# Recognizing a helical surface on a DUF2383 protein

A helical surface that mixes serines and charged side chains with a few nonpolar ones poses a double problem. A binder has to cover the exposed hydrocarbon while compensating the nearby polar groups for the water they lose. Here the surface belonged to a DUF2383 domain-containing protein from Glaciecola punicea, and its partner was an 82-residue minibinder.

Target sequence: MIRVIKTVIGSNEDVAFPIDVNALENAYNALYDSLSLLSLASDLINSKTLLQCIKDLHSERLNNKDYVLNLLKVRGQACPNETSINNEIVSLLIKRISSLGGSDIKLCEYIIESETAHTEQVLSASMAAGSTKVSSILSELAKGLEAACVSLSDSLATYTVNNESK

Starting binder: DAALDEFRAILERQREIVARHFALGLSPEIIFRALFRFLRRYVRSGEAYRLVARFVDDASDRHGLSGRERRRAHFDMRRELQ

Folding the sequences together gives this model.
């Protein structure tokens, strides 16, 4: 619902709040980290049902990232730096979880925790924004991110029940 | 002092933003943890910390949070800001 694709020439309001750039960059970084984790998870998930959930989430996060990137571009910003030490730590944790047993349940539990943290980062960015426009956009984005976390948690709960009966 | 007055202004601006988050239906735990993540660079004193604690109590009352939700918010506040 929040996703909007538009070509916009920057307005006076779009450039009046330089601190909005920092807020948008922080949201972008959260979304980039999410995509990195979800790509790695797609390589490790064995369940077709849970894999489809991860792929759907990845697609949504990609759309979210592109939307935030466009907001940065209309404010004259280049693509943010995408290197993160956090991504390296996450990659090591994913490998560790996989080597301990390759449990789809444990991996998805980790993903839900991580995506909840990314949601908190985006919501925190909305609080740091200078303009109501950017703050409201980031609040709406965070609501969508939380809804996706709940959806994945529900899917995992269903999967867990079905597999505990065996 | 001037630093504390500046912090009061920062915190007061958050009141409307936090109310918007509650109106959107975001969970209280997420709202408060995001707030503390934002505030931690500004909390430089016990006095600032106590202002945040009061903010949490005021928001809990205004938005009808349960005792459990209030206790969770204070637990997260201590973890993030101490």
């Amino acid at each position: 619902m929040i996703r909007v694709i538009k070509t916009v020439i920057g307005s006076n309001e779009d450039v009046a709040f330089p601190i909005d750039v920092n807020a948008l960059e922080n949201a972008y970084n959260a979304l980039y980290d999410s995509l990195s984790l979800l790509s790695l998870a797609s390589d490790l998930i064995n369940s077709k049902t849970l894999l489809q959930c991860i792929k759907d989430l990845h697609s949504e996060r990609l759309n979210n990232k592109d939307y935030v990137l466009n907001l940065l571009k209309v404010r004259g910003q280049a693509c943010p730096n995408e290197t993160s030490i956090n991504n390296e730590i996450v990659s090591l944790l994913i490998k560790r979880i996989s080597s301990l047993g390759g449990s789809d349940i444990k991996l998805c539990e980790y993903i839900i925790e991580s995506e909840t943290a990314h949601t908190e980062q985006v919501l925190s960015a909305s609080m740091a924004a200078g303009s109501t426009k950017v703050s409201s956009i980031l609040s709406e984005l965070a609501k969508g991110l939380e809804a996706a976390c709940v959806s994945l948690s529900d899917s995992l709960a269903t999967y867990t029940v079905n597999n505990e009966s065996k | 002092d001037a630093a504390l007055d500046e912090f009061r202004a920062i915190l007061e601006r958050q009141r409307e933003i936090v109310a918007r988050h509650f109106a959107l239906g975001l969970s209280p735990e997420i709202i408060f943890r995001a707030l503390f993540r934002f505030l931690r660079r500004y909390v430089r004193s016990g006095e600032a910390y106590r202002l945040v604690a009061r903010f949490v109590d005021d928001a809990s009352d205004r938005h009808g949070l349960s005792g459990r939700e209030r206790r969770r918010a204070h637990f997260d506040m201590r973890r993030e800001l101490q």

All structures and changes in binding described here were computed, and none was measured.

The binder initially met the site with two helices and their connecting loop. The first helix lay against target M127, S135 and S139, the loop reached target K143 and E146, and the second helix ran along target T116 to A128. Each step made substitutions in the parent sequence, meaning the best binder design up to that point.

## The loop and the polar contacts around it

The first step was I17Y+L26Y. Binder I17, in the first helix, had rested on target M127, and L26, in the loop, on target L123, K143 and E146. The predicted interface was far worse than that of the parent sequence, and the pair was dropped. No reliable binding arrangement emerged. The tyrosines may have been too bulky, although neither could be blamed individually.

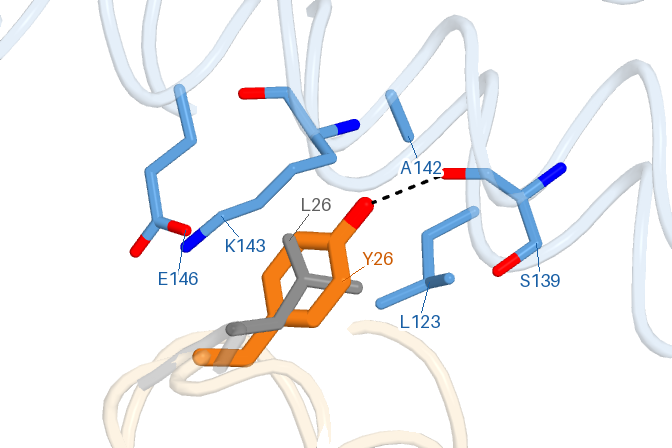
Binder L26Y beside target L123, S139, A142, K143 and E146, with the old side chain gray, the new one orange and the target's residues blue. Each close-up shows one of several predicted models, with close polar atoms joined by dashes; a bond that most other predictions lack is treated as absent in the text.

R33W replaced a second-helix arginine that lay against target E120 and formed a salt bridge with it. Relative to the parent sequence, the computed interaction became far weaker. The binder could not be placed with confidence, plausibly because a large neutral ring could not reproduce the charge pairing.

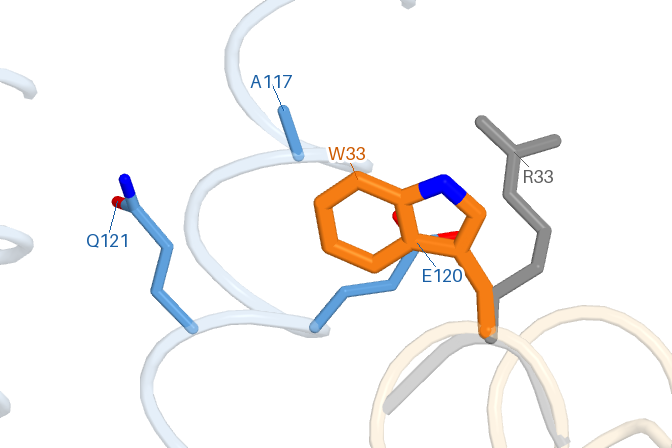
Binder R33W with target A117, E120 and Q121.

R20K changed a first-helix arginine that touched target S135 and hydrogen-bonded to both S135 and S139. The prediction was a looser binder than the parent sequence. Lysine bonded to target S136 instead. It preserved the charge, but its single amino group probably could not span the serines as arginine's broad guanidinium group had.

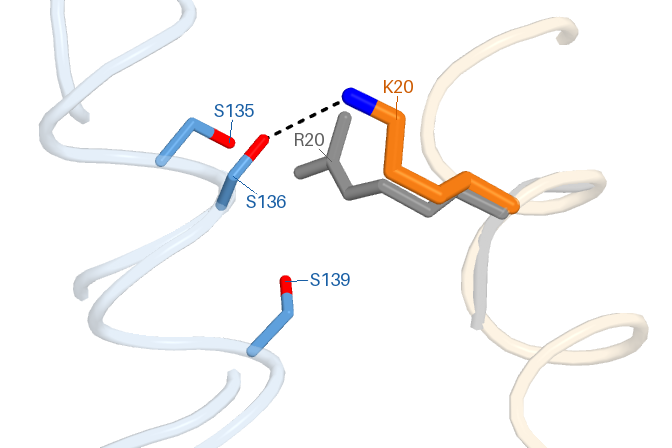
Binder R20K with target S135, S136 and S139.

R33A cut the binder's salt-bridge partner for target E120 down to a methyl group. This variant was expected to associate far less readily than the parent sequence. It yielded no dependable complex, suggesting that bulk alone had not explained the tryptophan result and that the arginine itself contributed.

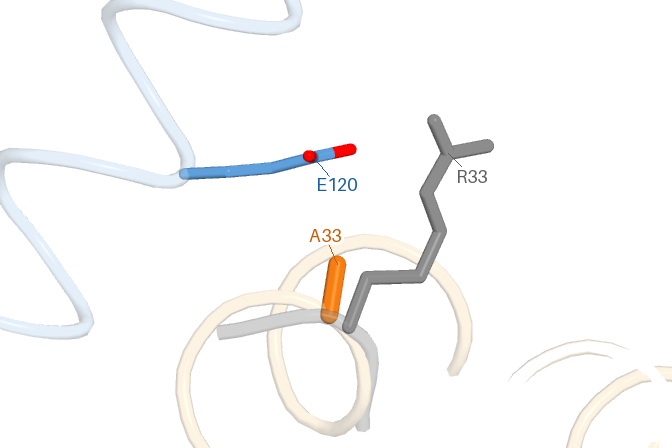
Binder R33A near target E120, superimposed on the earlier design's pose.

R33Y put a phenol ring in place of the same arginine opposite target E120. With it, the modelled binder engaged the target less well than the parent sequence did. Tyrosine still touched E120, but the salt bridge was gone, and binder R37 and F38 lost contacts with target S124. Packing apparently made up for only part of what arginine had supplied.

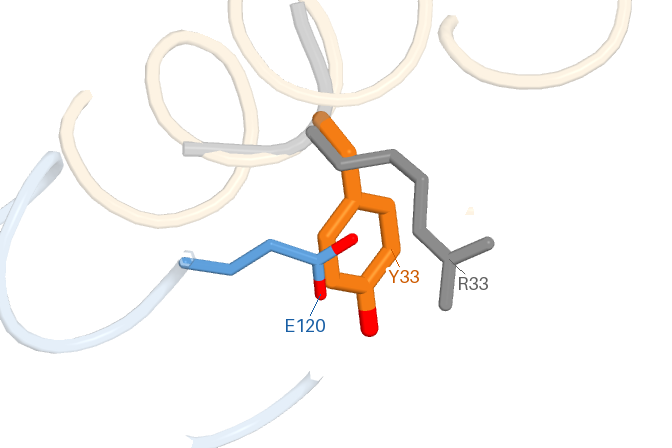
Binder R33Y with target E120.

Q14W exchanged a first-helix glutamine that hydrogen-bonded to the backbone of target M127. The computed interface fell far below that of the parent sequence, which remained the starting design. The variant's position on the target was uncertain. Loss of the hydrogen bond, crowding by the indole ring, or both could have been responsible.

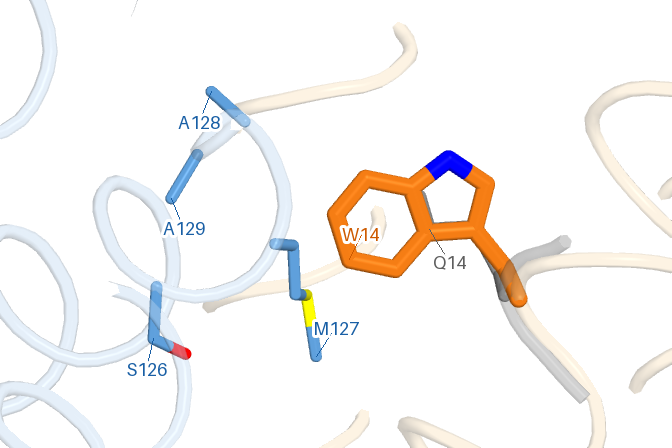
Binder Q14W overlaid on the earlier design's pose, with target S126, M127, A128 and A129.

## Nonpolar side chains on the two helices

I17V+I31L altered both helices. Binder I17 had rested on target M127, while I31, in the second helix, only grazed target L123 and M127. The pair made the predicted interaction far stronger, and this variant became the parent sequence.

V17 kept the contact with target M127, and L31 settled against target L123. Binder H21 gained packing with target S139, although binder S27 lost its side-chain hydrogen bond to target E146 and binder I30 lost contact with target T119. Modest changes in aliphatic shape may have seated the helices better, but the step did not separate the two contributions.

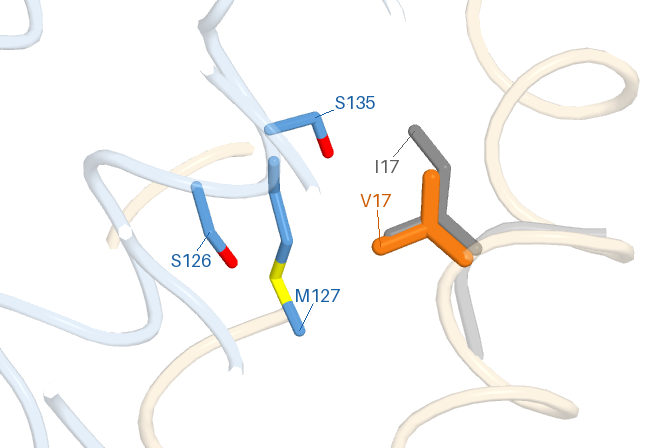
Binder I17V with target S126, M127 and S135.

L24Y replaced a leucine at the end of the first helix that lay against target S139. It was predicted to give a much looser binder than the parent sequence. Tyrosine leaned on target K143 instead, while binder Q14 lost its bond to the target M127 backbone and binder R20 lost its hold on target S135. The larger ring probably displaced the helix, disturbing contacts several turns away.

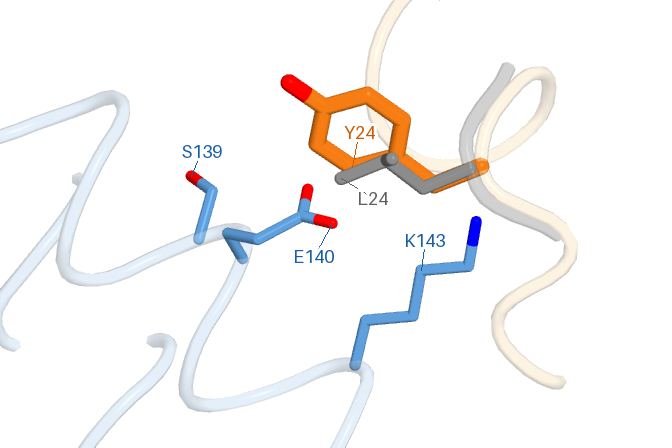
Binder L24Y with target S139, E140 and K143.

F38W enlarged a second-helix residue whose ring covered target M127 and A128 and whose backbone hydrogen-bonded to target S124. In the model, this variant associated much less readily than the parent sequence. No trustworthy arrangement was found, perhaps because a space suited to a phenyl ring could not admit an indole.

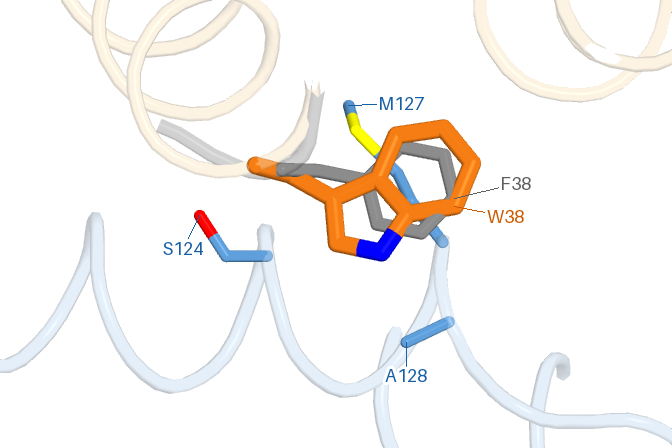
Binder F38W with target S124, M127 and A128.

## Opposite target E120 and E146

R33Y was tried again, now alongside V17 and L31, where binder R33 still formed its salt bridge with target E120. Predicted engagement of the target was far poorer than with the parent sequence. This time the tyrosine variant could not be placed reliably. The missing charge pair was again a likely cause, though the contacts did not explain the larger penalty.

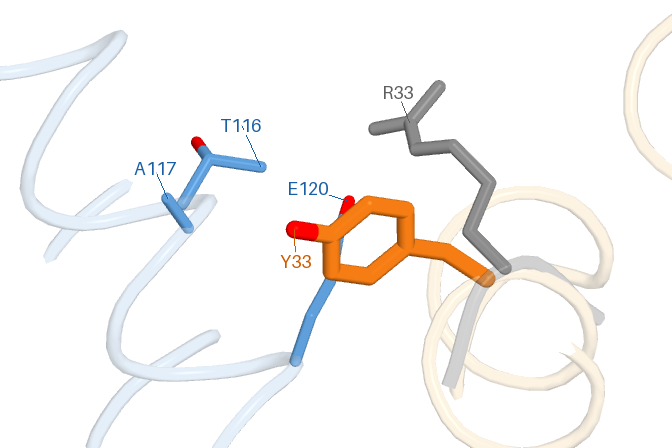
Binder R33Y laid onto the earlier design's pose, with target T116, A117 and E120.

L26A+R33A shortened both the loop leucine, which touched target L123, K143 and E146, and the arginine paired with target E120. The modelled interface was much worse than that of the parent sequence. Its geometry remained unresolved. Because R33A alone had already been very damaging in the starting design, the step revealed little about alanine in the loop.

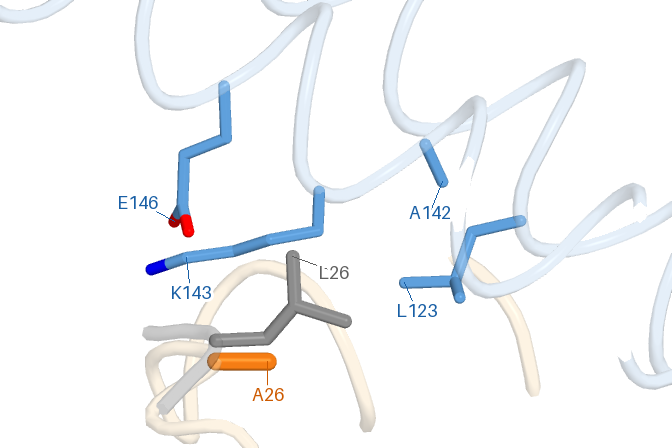
Binder L26A superimposed on the earlier design's pose, with target L123, A142, K143 and E146.

L26M changed only the loop leucine that met target L123, K143 and E146. The computed interaction grew stronger than that of the parent sequence, and the substitution was carried forward. Methionine retained those neighbors and also reached target A142. Its longer, unbranched chain probably followed the surface more closely than leucine could.

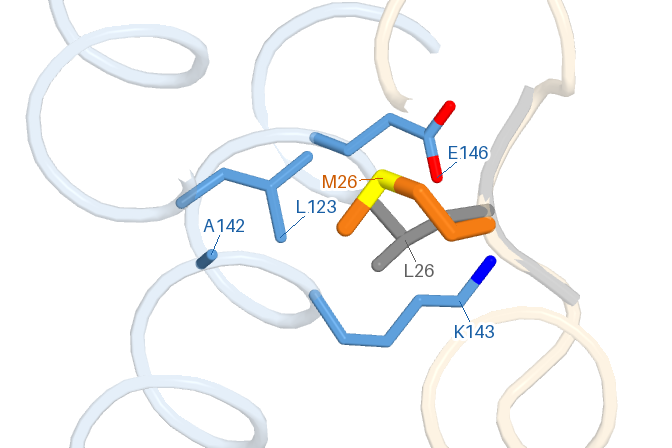
Binder L26M with target L123, A142, K143 and E146.

## Where the first helix meets the loop

H21S replaced a first-helix histidine that touched target L123 and S139 and hydrogen-bonded to target S126 and S139. The prediction was a tighter binder, which became the parent sequence. Serine made only glancing contact with L123 and S139. Elsewhere, binder R20 gained a hydrogen bond to target S136, binder L24 reached target E140, and binder R37 met target S124. Removing the ring may have let the surrounding residues settle, outweighing the histidine's own bonds.

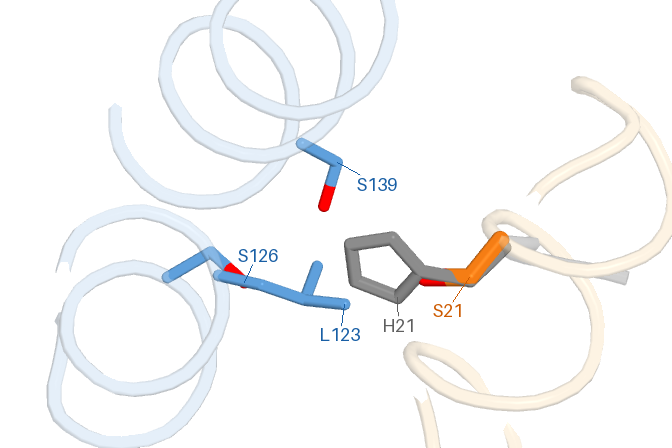
Binder H21S with target L123, S126 and S139.

G25A added a methyl group to a loop glycine whose backbone hydrogen-bonded to target K143. The variant was expected to associate about as readily as the parent sequence, and glycine was retained. The bond to K143 survived, consistent with its needing no side chain. Binder A34 gained contact with target M127 while binder R20 lost its bond to the target S135 backbone, changes that may have offset each other.

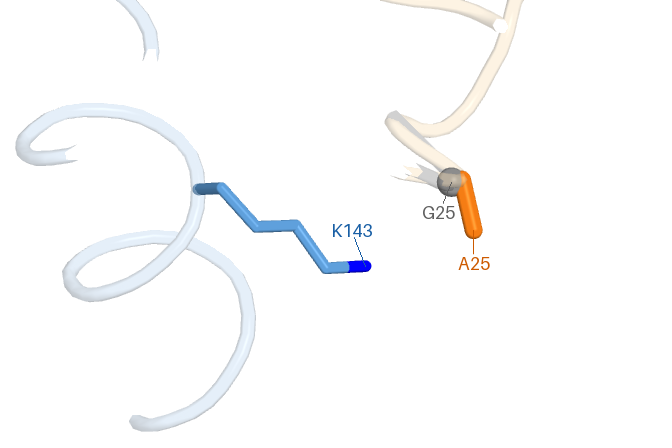
Binder G25A with target K143.

R20L put a hydrocarbon side chain in place of the arginine that by then touched and hydrogen-bonded to target S135, S136 and S139. With leucine there, modelled engagement was far worse than with the parent sequence. No convincing complex emerged. As with lysine earlier, the likely cause was loss of the serine network, to which a leucine side chain could offer no hydrogen bonds.

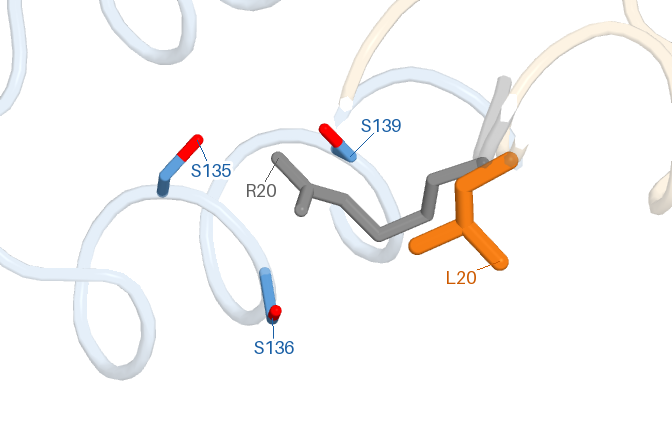
Binder R20L overlaid on the earlier design's pose, with target S135, S136 and S139.

## The interface as a whole

The best design carried I17V+H21S+L26M+I31L. Its interface was modelled with confidence, and it was predicted to bind far better than the starting design.

Final binder: DAALDEFRAILERQREVVARSFALGMSPEILFRALFRFLRRYVRSGEAYRLVARFVDDASDRHGLSGRERRRAHFDMRRELQ

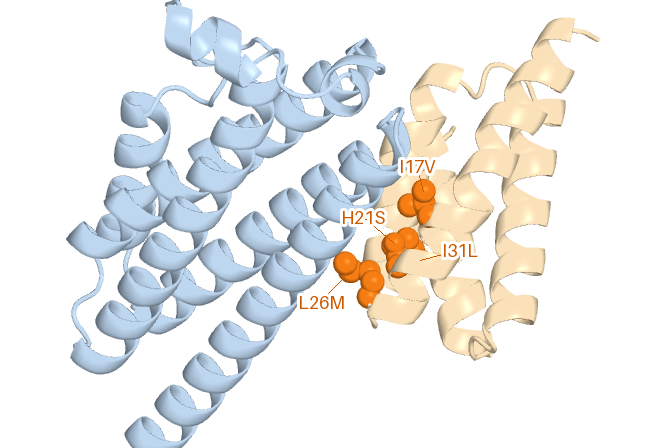
The whole final complex, with the target pale blue, the binder pale orange and the side chains that differ from the start shown as orange spheres.

The predictions favored two binder arginines, R20 for the target serines S135, S136 and S139, and R33 for target E120. Every replacement tried at either position fared worse. Between them, the preferred surface was nonpolar, with a flexible methionine at binder position 26 against target L123 and A142, and the aliphatic pair V17 and L31, tested only together, against target M127 and L123. Binder Q14, L24 and F38 were each preferred to a larger aromatic replacement. A small serine suited position 21 better than histidine, and position 25 accepted glycine or alanine.

The predictions argued against giving up either arginine or adding aromatic bulk, since every variant that introduced tyrosine or tryptophan fell behind its parent sequence.